Side-chain preferences of a minibinder against a DUF7793 domain

The starting design is a helical minibinder of 69 residues that rests its first and third helices against a DUF7793 domain-containing protein from Flavobacteriaceae. All structures and mutational effects described here are computed, and none has been measured.

Target sequence: MTSEKDIIQFDRAKLWTENGILFCQIRNTNVNLNLEIETLDNYINAVVKLCNGKPMPFLIDLRSSQGTILNPAAKLLAGNNDLKKLRLSEAFIINSIKMKLLINSYKRIFEPVTPFQIFDNLKDGLEYCIKIKNDYYDGER

Starting binder sequence: SEEEAEEALQILQDALNEMEDAFDDGNSEKMEEAFDSAMEQFDGLEDSDETREIRSWAREFFDAIKAKN

This is the structural model for those sequences.
Amino acid sequence: MTSEKDIIQFDRAKLWTENGILFCQIRNTNVNLNLEIETLDNYINAVVKLCNGKPMPFLIDLRSSQGTILNPAAKLLAGNNDLKKLRLSEAFIINSIKMKLLINSYKRIFEPVTPFQIFDNLKDGLEYCIKIKNDYYDGER
Amino acid sequence: SEEEAEEALQILQDALNEMEDAFDDGNSEKMEEAFDSAMEQFDGLEDSDETREIRSWAREFFDAIKAKN
């Protein structure tokens, strides 16, 4: 089966799908640069377009990110009805203890519903997403 | 409460950034002051499962960066 690949590139993020997995790579190198709500809407719209109505595990690569997410943006991501229907799970690829603790706190406070795991490498995160995808679609068929 | 859990999260975010900045500057005194300040701010919050967990993460970070010295 051939892989479908659509890519949406922003200044600080690259989003694409491959083999039924939504990939999001964040490249924010400024710890003082917060995710603006206007930028967040653009990211949400990209995810919705890329998923095209198909629920997917999300692989979120934060290894090149130093920023954080502000509470209003976090609430918007957590409460967005389109994302709730599309994000089956989240694999966070993280190589710093600071970012790991920030993601844990975000998930605990704002978005505890979507299953997630944190990995220090892409391979393990991808294996997790593949299993979630296969379990979901095999169970639906 | 939800409001106190969100305040605890803000305290954590500020503390992690302040401790990291102090560590990068080689200023262990400022790093410990940032940690102590965060603990004092947490003491002003309602005790809940959420605020205790967030407080523990600030301690985990502090312990981790101290171990790098």

The site is mostly a helical stretch of the target from Ile97 to Phe110, a hydrophobic strip bordered by positive charges. The binder covers it with Leu9, Gln13 and Leu16 from helix 1, and with Ile54, Trp57 and Phe61 from helix 3. Binder glutamates form the surrounding salt bridges: Glu6 with target Lys75, Glu20 with target Lys98, and Glu50 and Glu53 with target Arg108. Each trial mutates the best design so far, called the parent sequence, and is compared with it.

The first trial, A5K/L12I, is predicted to bind far worse. In the parent sequence, Ala5 and Leu12 of helix 1 only graze target Ile109 and Ser105, respectively. The variant cannot be placed reliably on the target, and such light contacts do not reveal which mutation is responsible.

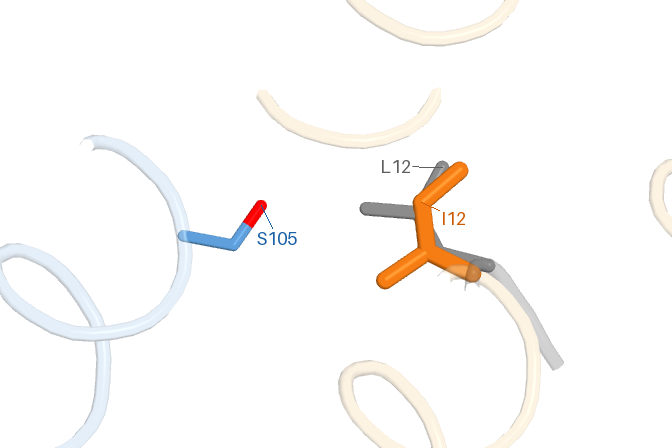
L12I beside target Ser105, with the old side chain in gray, the new one in orange and target residues in blue. The close-ups each come from a single predicted structure, whose polar contacts are dashed; the discussion ignores those that don't recur across predictions.

D49E/E53K, in helix 3, gives a large predicted loss. Glu49 gains a salt bridge to target Arg108, which Asp49 hardly reached, but Lys53 merely lies against the arginine that Glu53 paired with, and binder Glu50 no longer packs there. A positive charge beside Arg108 probably costs more than the new bridge returns.

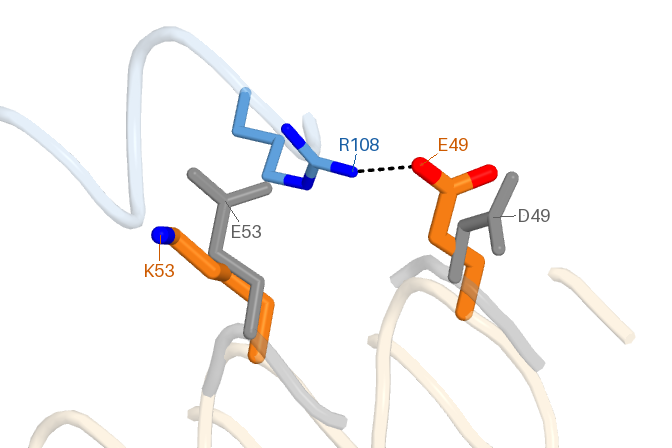
E53K and D49E around target Arg108.

N17Q/E60L is expected to be a much weaker binder. Asn17 in helix 1 originally hydrogen bonds to target Lys98, while Glu60 in helix 3 skirts target Ile97 and Leu101. A longer amide might spoil that hydrogen bond, but the variant has no dependable bound model in which to check.

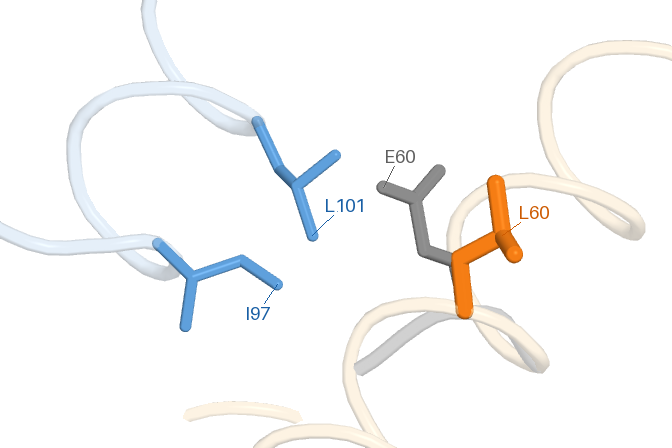
E60L near target Ile97 and Leu101, with the variant laid onto the earlier design's pose.

E2Q/F61Y is predicted to bind better and becomes the parent sequence. Glu2, near the start of helix 1, had no stable partner, whereas Gln2 hydrogen bonds to the backbone of target Ile109, plausibly because an amide can donate a hydrogen where a carboxylate cannot. Tyr61 keeps the phenylalanine's packing against target Ile97, Lys98 and Leu101. The new bond is the visible difference, although neither mutation is tested alone.

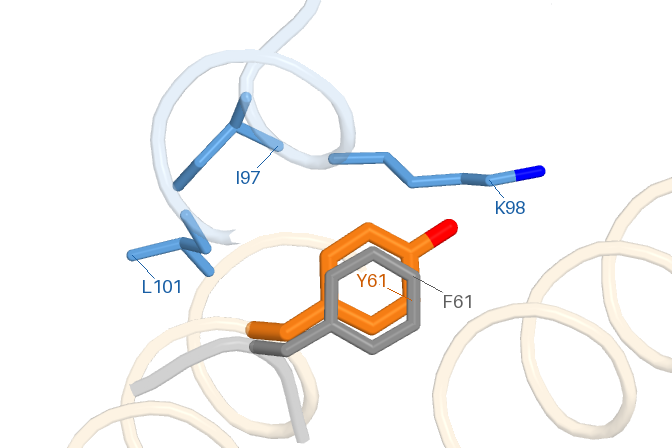
F61Y against target Ile97, Lys98 and Leu101.

L16I/E60R is predicted to diminish binding sharply. Binder Leu16 had rested on target Lys98 and Leu102, with Glu60 at the fringe of target Ile97, Lys100 and Leu101. No convincing arrangement emerges for the variant. Branching closer to the backbone may fit poorly at position 16, and Arg60 may be repelled by the target's Lys100.

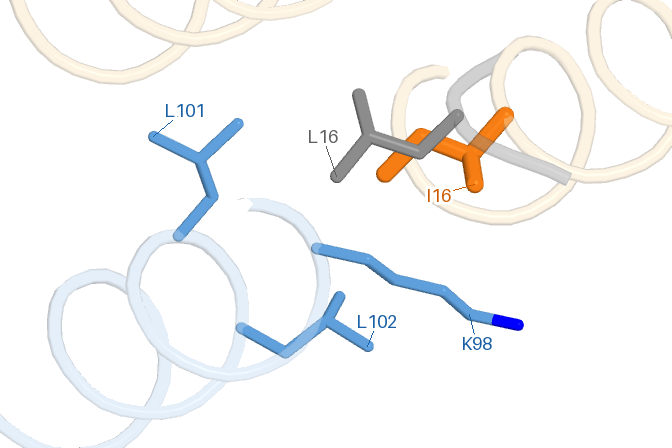
L16I with target Lys98, Leu101 and Leu102.

A large predicted loss also follows A5F/L16E, which leaves the binder's placement uncertain. Ala5, which lies against target Ile109 in this parent sequence, becomes a bulky ring, and the leucine covering target Lys98 and Leu102 becomes an acid. Either crowding or the burial of a charge could be responsible.

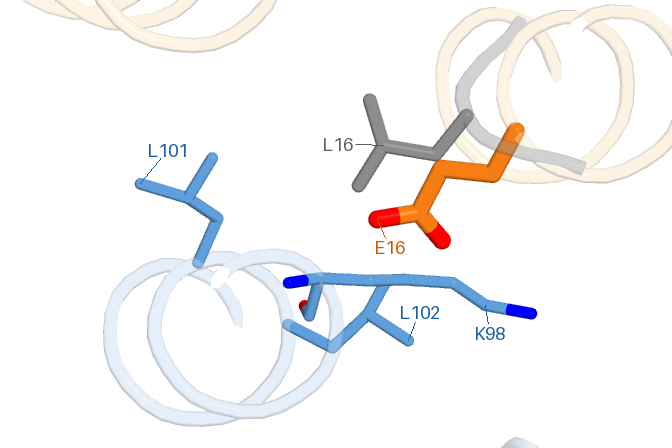
L16E near target Lys98, Leu101 and Leu102, with the variant superimposed on the earlier design's pose.

E6Y/E50T is predicted to bind worse. Tyr6 spreads over target Lys75, Ile109 and Phe110 but gives up the salt bridge to the lysine. Thr50 offers target Arg108 a hydrogen bond in place of a salt bridge and no longer reaches Ile109. Binder Gln2 also loses its hydrogen bond. New packing, including that of binder Glu60 and Ala64 on target Ile97, apparently cannot replace these polar interactions.

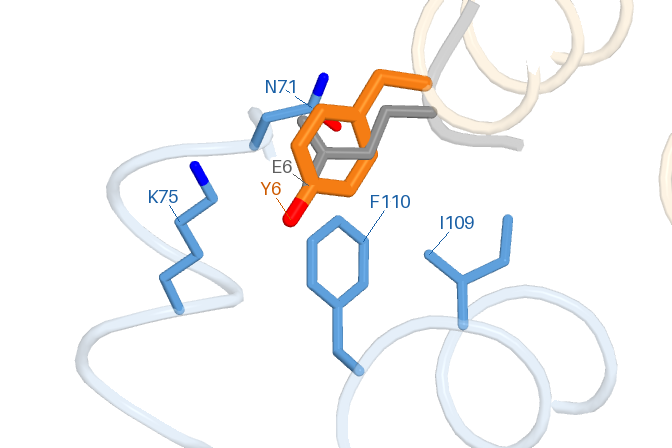
E6Y among target Asn71, Lys75, Ile109 and Phe110.

W57R/Y61F leaves predicted binding essentially unchanged and is not carried forward. Arg57 retains the tryptophan's contacts with target Leu101, Asn104 and Ser105, loses that with Arg108, and adds a hydrogen bond to Ser105. Binder Leu9 and Leu12 pick up packing on target Ser105 and Leu102, respectively. Phe61 touches the same residues as Tyr61, suggesting that the ring matters more than its hydroxyl.

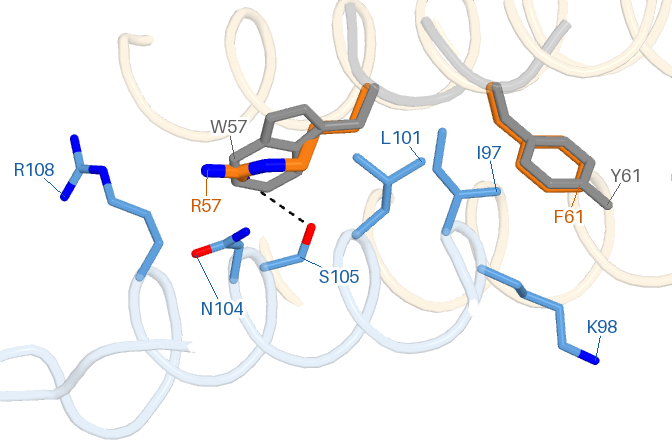
W57R and Y61F along target Ile97, Lys98, Leu101, Asn104, Ser105 and Arg108.

A5K/W57E is expected to be a weaker binder. Lys5 meets target Ile109 as alanine did. Glu57 keeps target Leu101, loses Asn104, hydrogen bonds to Ser105 and forms a salt bridge with Arg108, but binder Glu50 and Glu53 both lose their bridges to that arginine. The added acid seems to compete for an occupied partner, though the lysine may share in the cost.

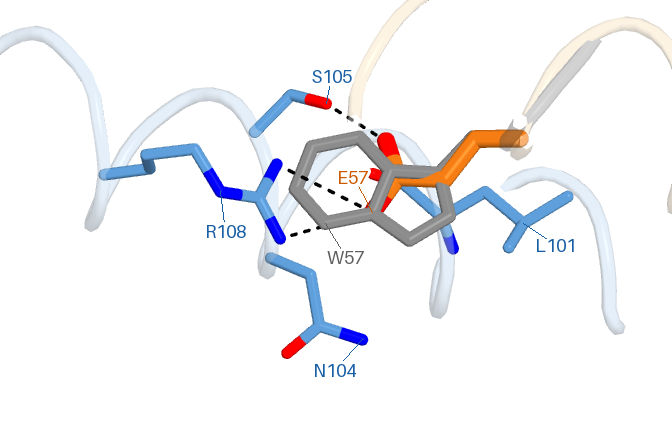
W57E with target Leu101, Asn104, Ser105 and Arg108.

L9F/Q10E is predicted to boost binding, and both mutations join the parent sequence. Where Leu9 packed only against target Phe110, Phe9 also reaches Ile69, Ser105 and Tyr106. Glu10 just brushes target Asn71, where Gln10 had no lasting contact. Binder Glu6 and Gln13 gain backbone-mediated hydrogen bonds with target Asn71 and Ile69, respectively, while Glu50 slips off target Ile109. The likeliest explanation is that the ring fills a partly aromatic pocket, although Glu10 may contribute.

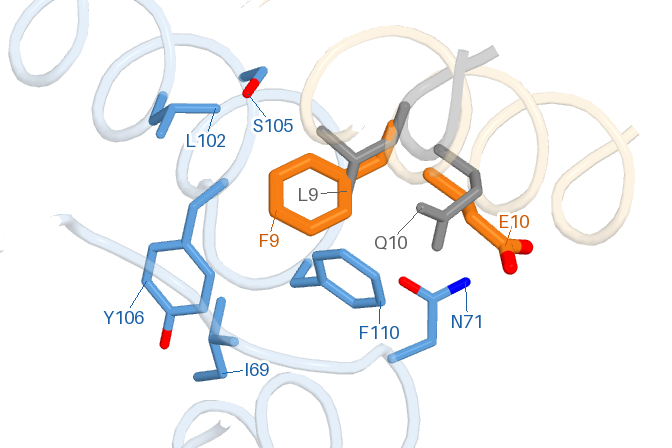
L9F and Q10E with target Ile69, Asn71, Leu102, Ser105, Tyr106 and Phe110.

Q13D/L16I is predicted to bind much worse. The shorter Asp13 still touches target Thr68 and Leu102, but hydrogen bonds to Thr68 instead of the backbone of Ile69. Ile16 keeps target Lys98 and loses Leu102, and binder Glu20 stops packing against Lys98. Both variants containing L16I fare badly, which points to a need for leucine's shape, although each carries a second mutation.

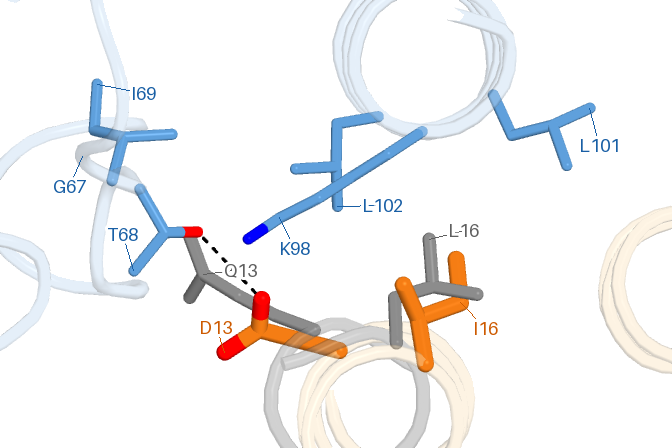
Q13D and L16I beside target Gly67, Thr68, Ile69, Lys98, Leu101 and Leu102.

With E6D/F9S, the predicted loss is again large. Asp6 preserves the links to target Asn71 and Lys75 but leaves Phe110, and Ser9 retains only Phe110 from the pocket that the ring occupied. Binder Gln2 loses its hydrogen bond as well. A new salt bridge from binder Glu60 to target Lys100 appears to be poor compensation for the lost hydrophobic packing.

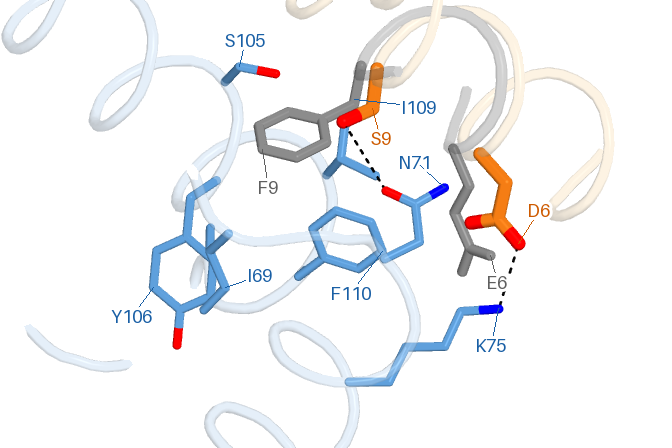
F9S and E6D with target Ile69, Asn71, Lys75, Ser105, Tyr106, Ile109 and Phe110.

A58T/A64Y, in helix 3, is predicted to bind about as well as the parent sequence, which is retained. Neither residue at position 58 engages the target. Tyr64 lies against target Ile97, which alanine scarcely reached, but binder Tyr61 loses that same contact, so one ring may simply substitute for the other. Added packing by binder Leu12, Leu16 and Glu50 brings no evident benefit.

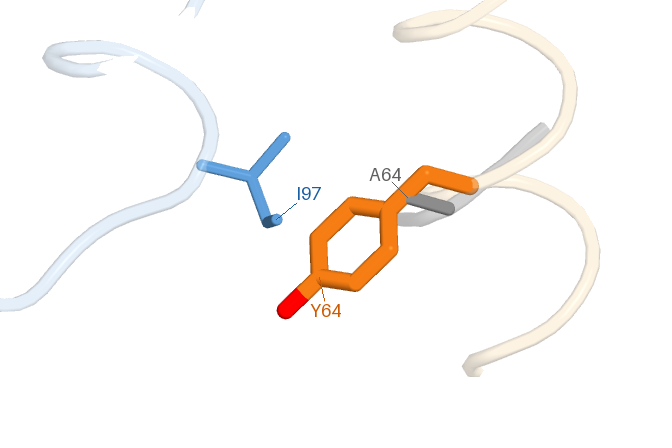
A64Y next to target Ile97.

W57N/K68L yields neither a predicted gain nor a loss and is set aside. Asn57 keeps target Leu101 and hydrogen bonds to Ser105, giving up the tryptophan's wider coverage, while position 68 stays clear of the target. Fresh contacts from binder Leu12, Glu50 and Glu53 to target Leu102, Ile109 and Arg108, respectively, may offset the missing ring.

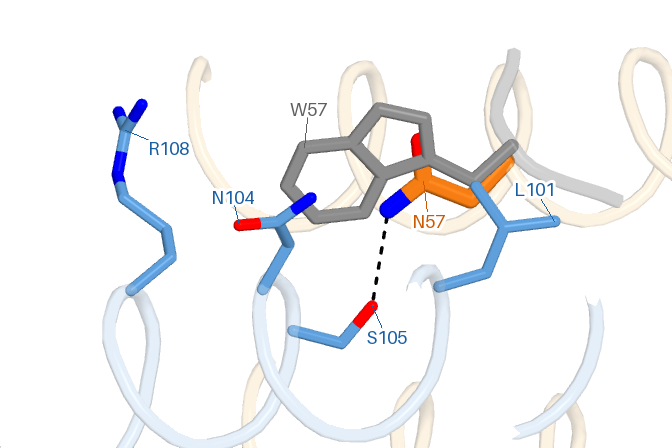
W57N with target Leu101, Asn104, Ser105 and Arg108.

D14S/W57N likewise makes no appreciable difference to predicted binding, and the parent sequence stands. Position 14 in helix 1 has no consistent target contact before or after. Asn57 again touches target Leu101 and bonds to Ser105, reinforcing the inference that a small polar residue can stand in for tryptophan here.

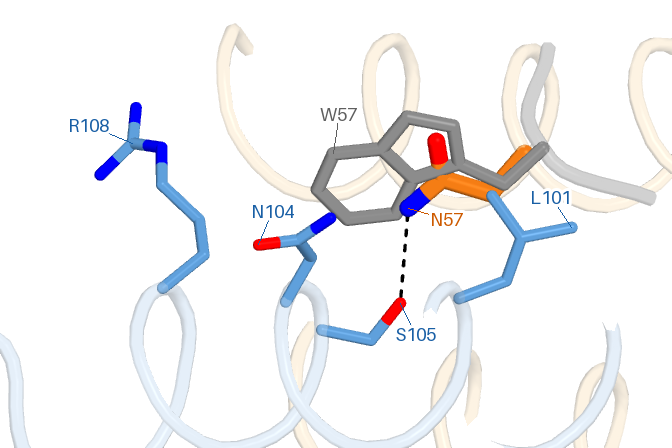
W57N, from the D14S/W57N variant, near target Leu101, Asn104, Ser105 and Arg108.

L12I/A64Y is expected to bind much like the parent sequence and is not adopted. Ile12 grazes target Leu102 and Ser105 where leucine grazed Leu101 and Ser105, Tyr64 again meets target Ile97, and binder Leu16 extends to target Leu101. Isoleucine thus seems tolerable at position 12, which casts some suspicion on A5K in the first trial, although the background differs.

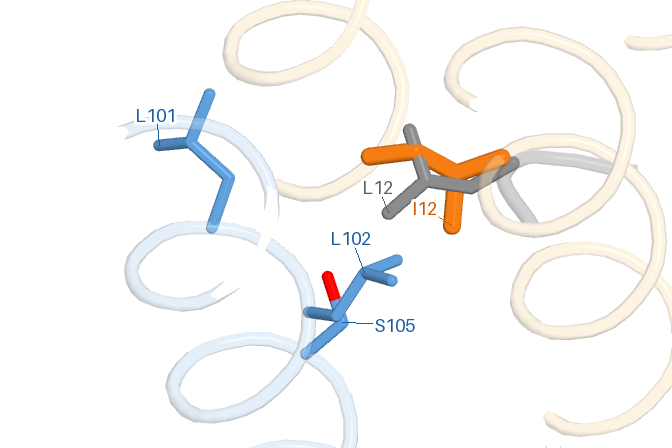
L12I near target Leu101, Leu102 and Ser105.

The best design overall carries E2Q/L9F/Q10E/F61Y. It is predicted to bind far better than the starting design, and its interface is modelled with confidence.

Final binder sequence: SQEEAEEAFEILQDALNEMEDAFDDGNSEKMEEAFDSAMEQFDGLEDSDETREIRSWAREYFDAIKAKN

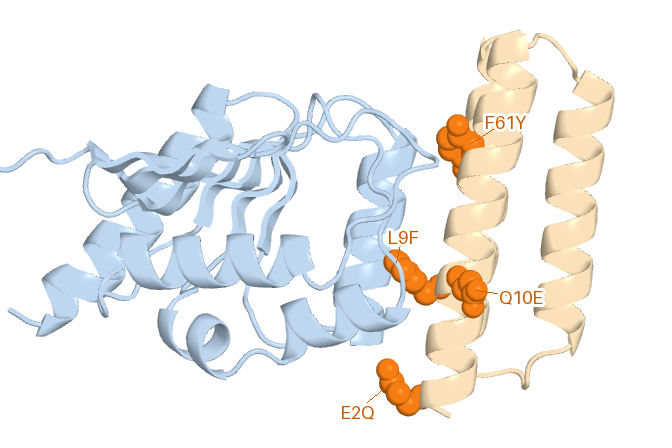
The whole final complex, with the target in pale blue, the binder in pale orange and the side chains that differ from the start as orange spheres.

Against this target, the predictions favor a closely fitted helix 1: an aromatic ring at position 9 among target Ile69, Tyr106 and Phe110, leucine at 16 over target Lys98 and Leu102, glutamines at 2 and 13 that reach the target backbone, and probably a small residue at 5. They also favor keeping the binder's glutamates at 6, 50 and 53 opposite target Lys75 and Arg108, while Asn17 and the unvaried Glu20 hold target Lys98. On helix 3, either phenylalanine or tyrosine appears to serve at position 61, and position 57 accepts tryptophan, arginine or asparagine. The predictions disfavor a small polar residue at 9, aspartate at 13, isoleucine or glutamate at 16, lysine at 53 and a competing acid at 57, although each of these preferences is inferred from mutations made in pairs.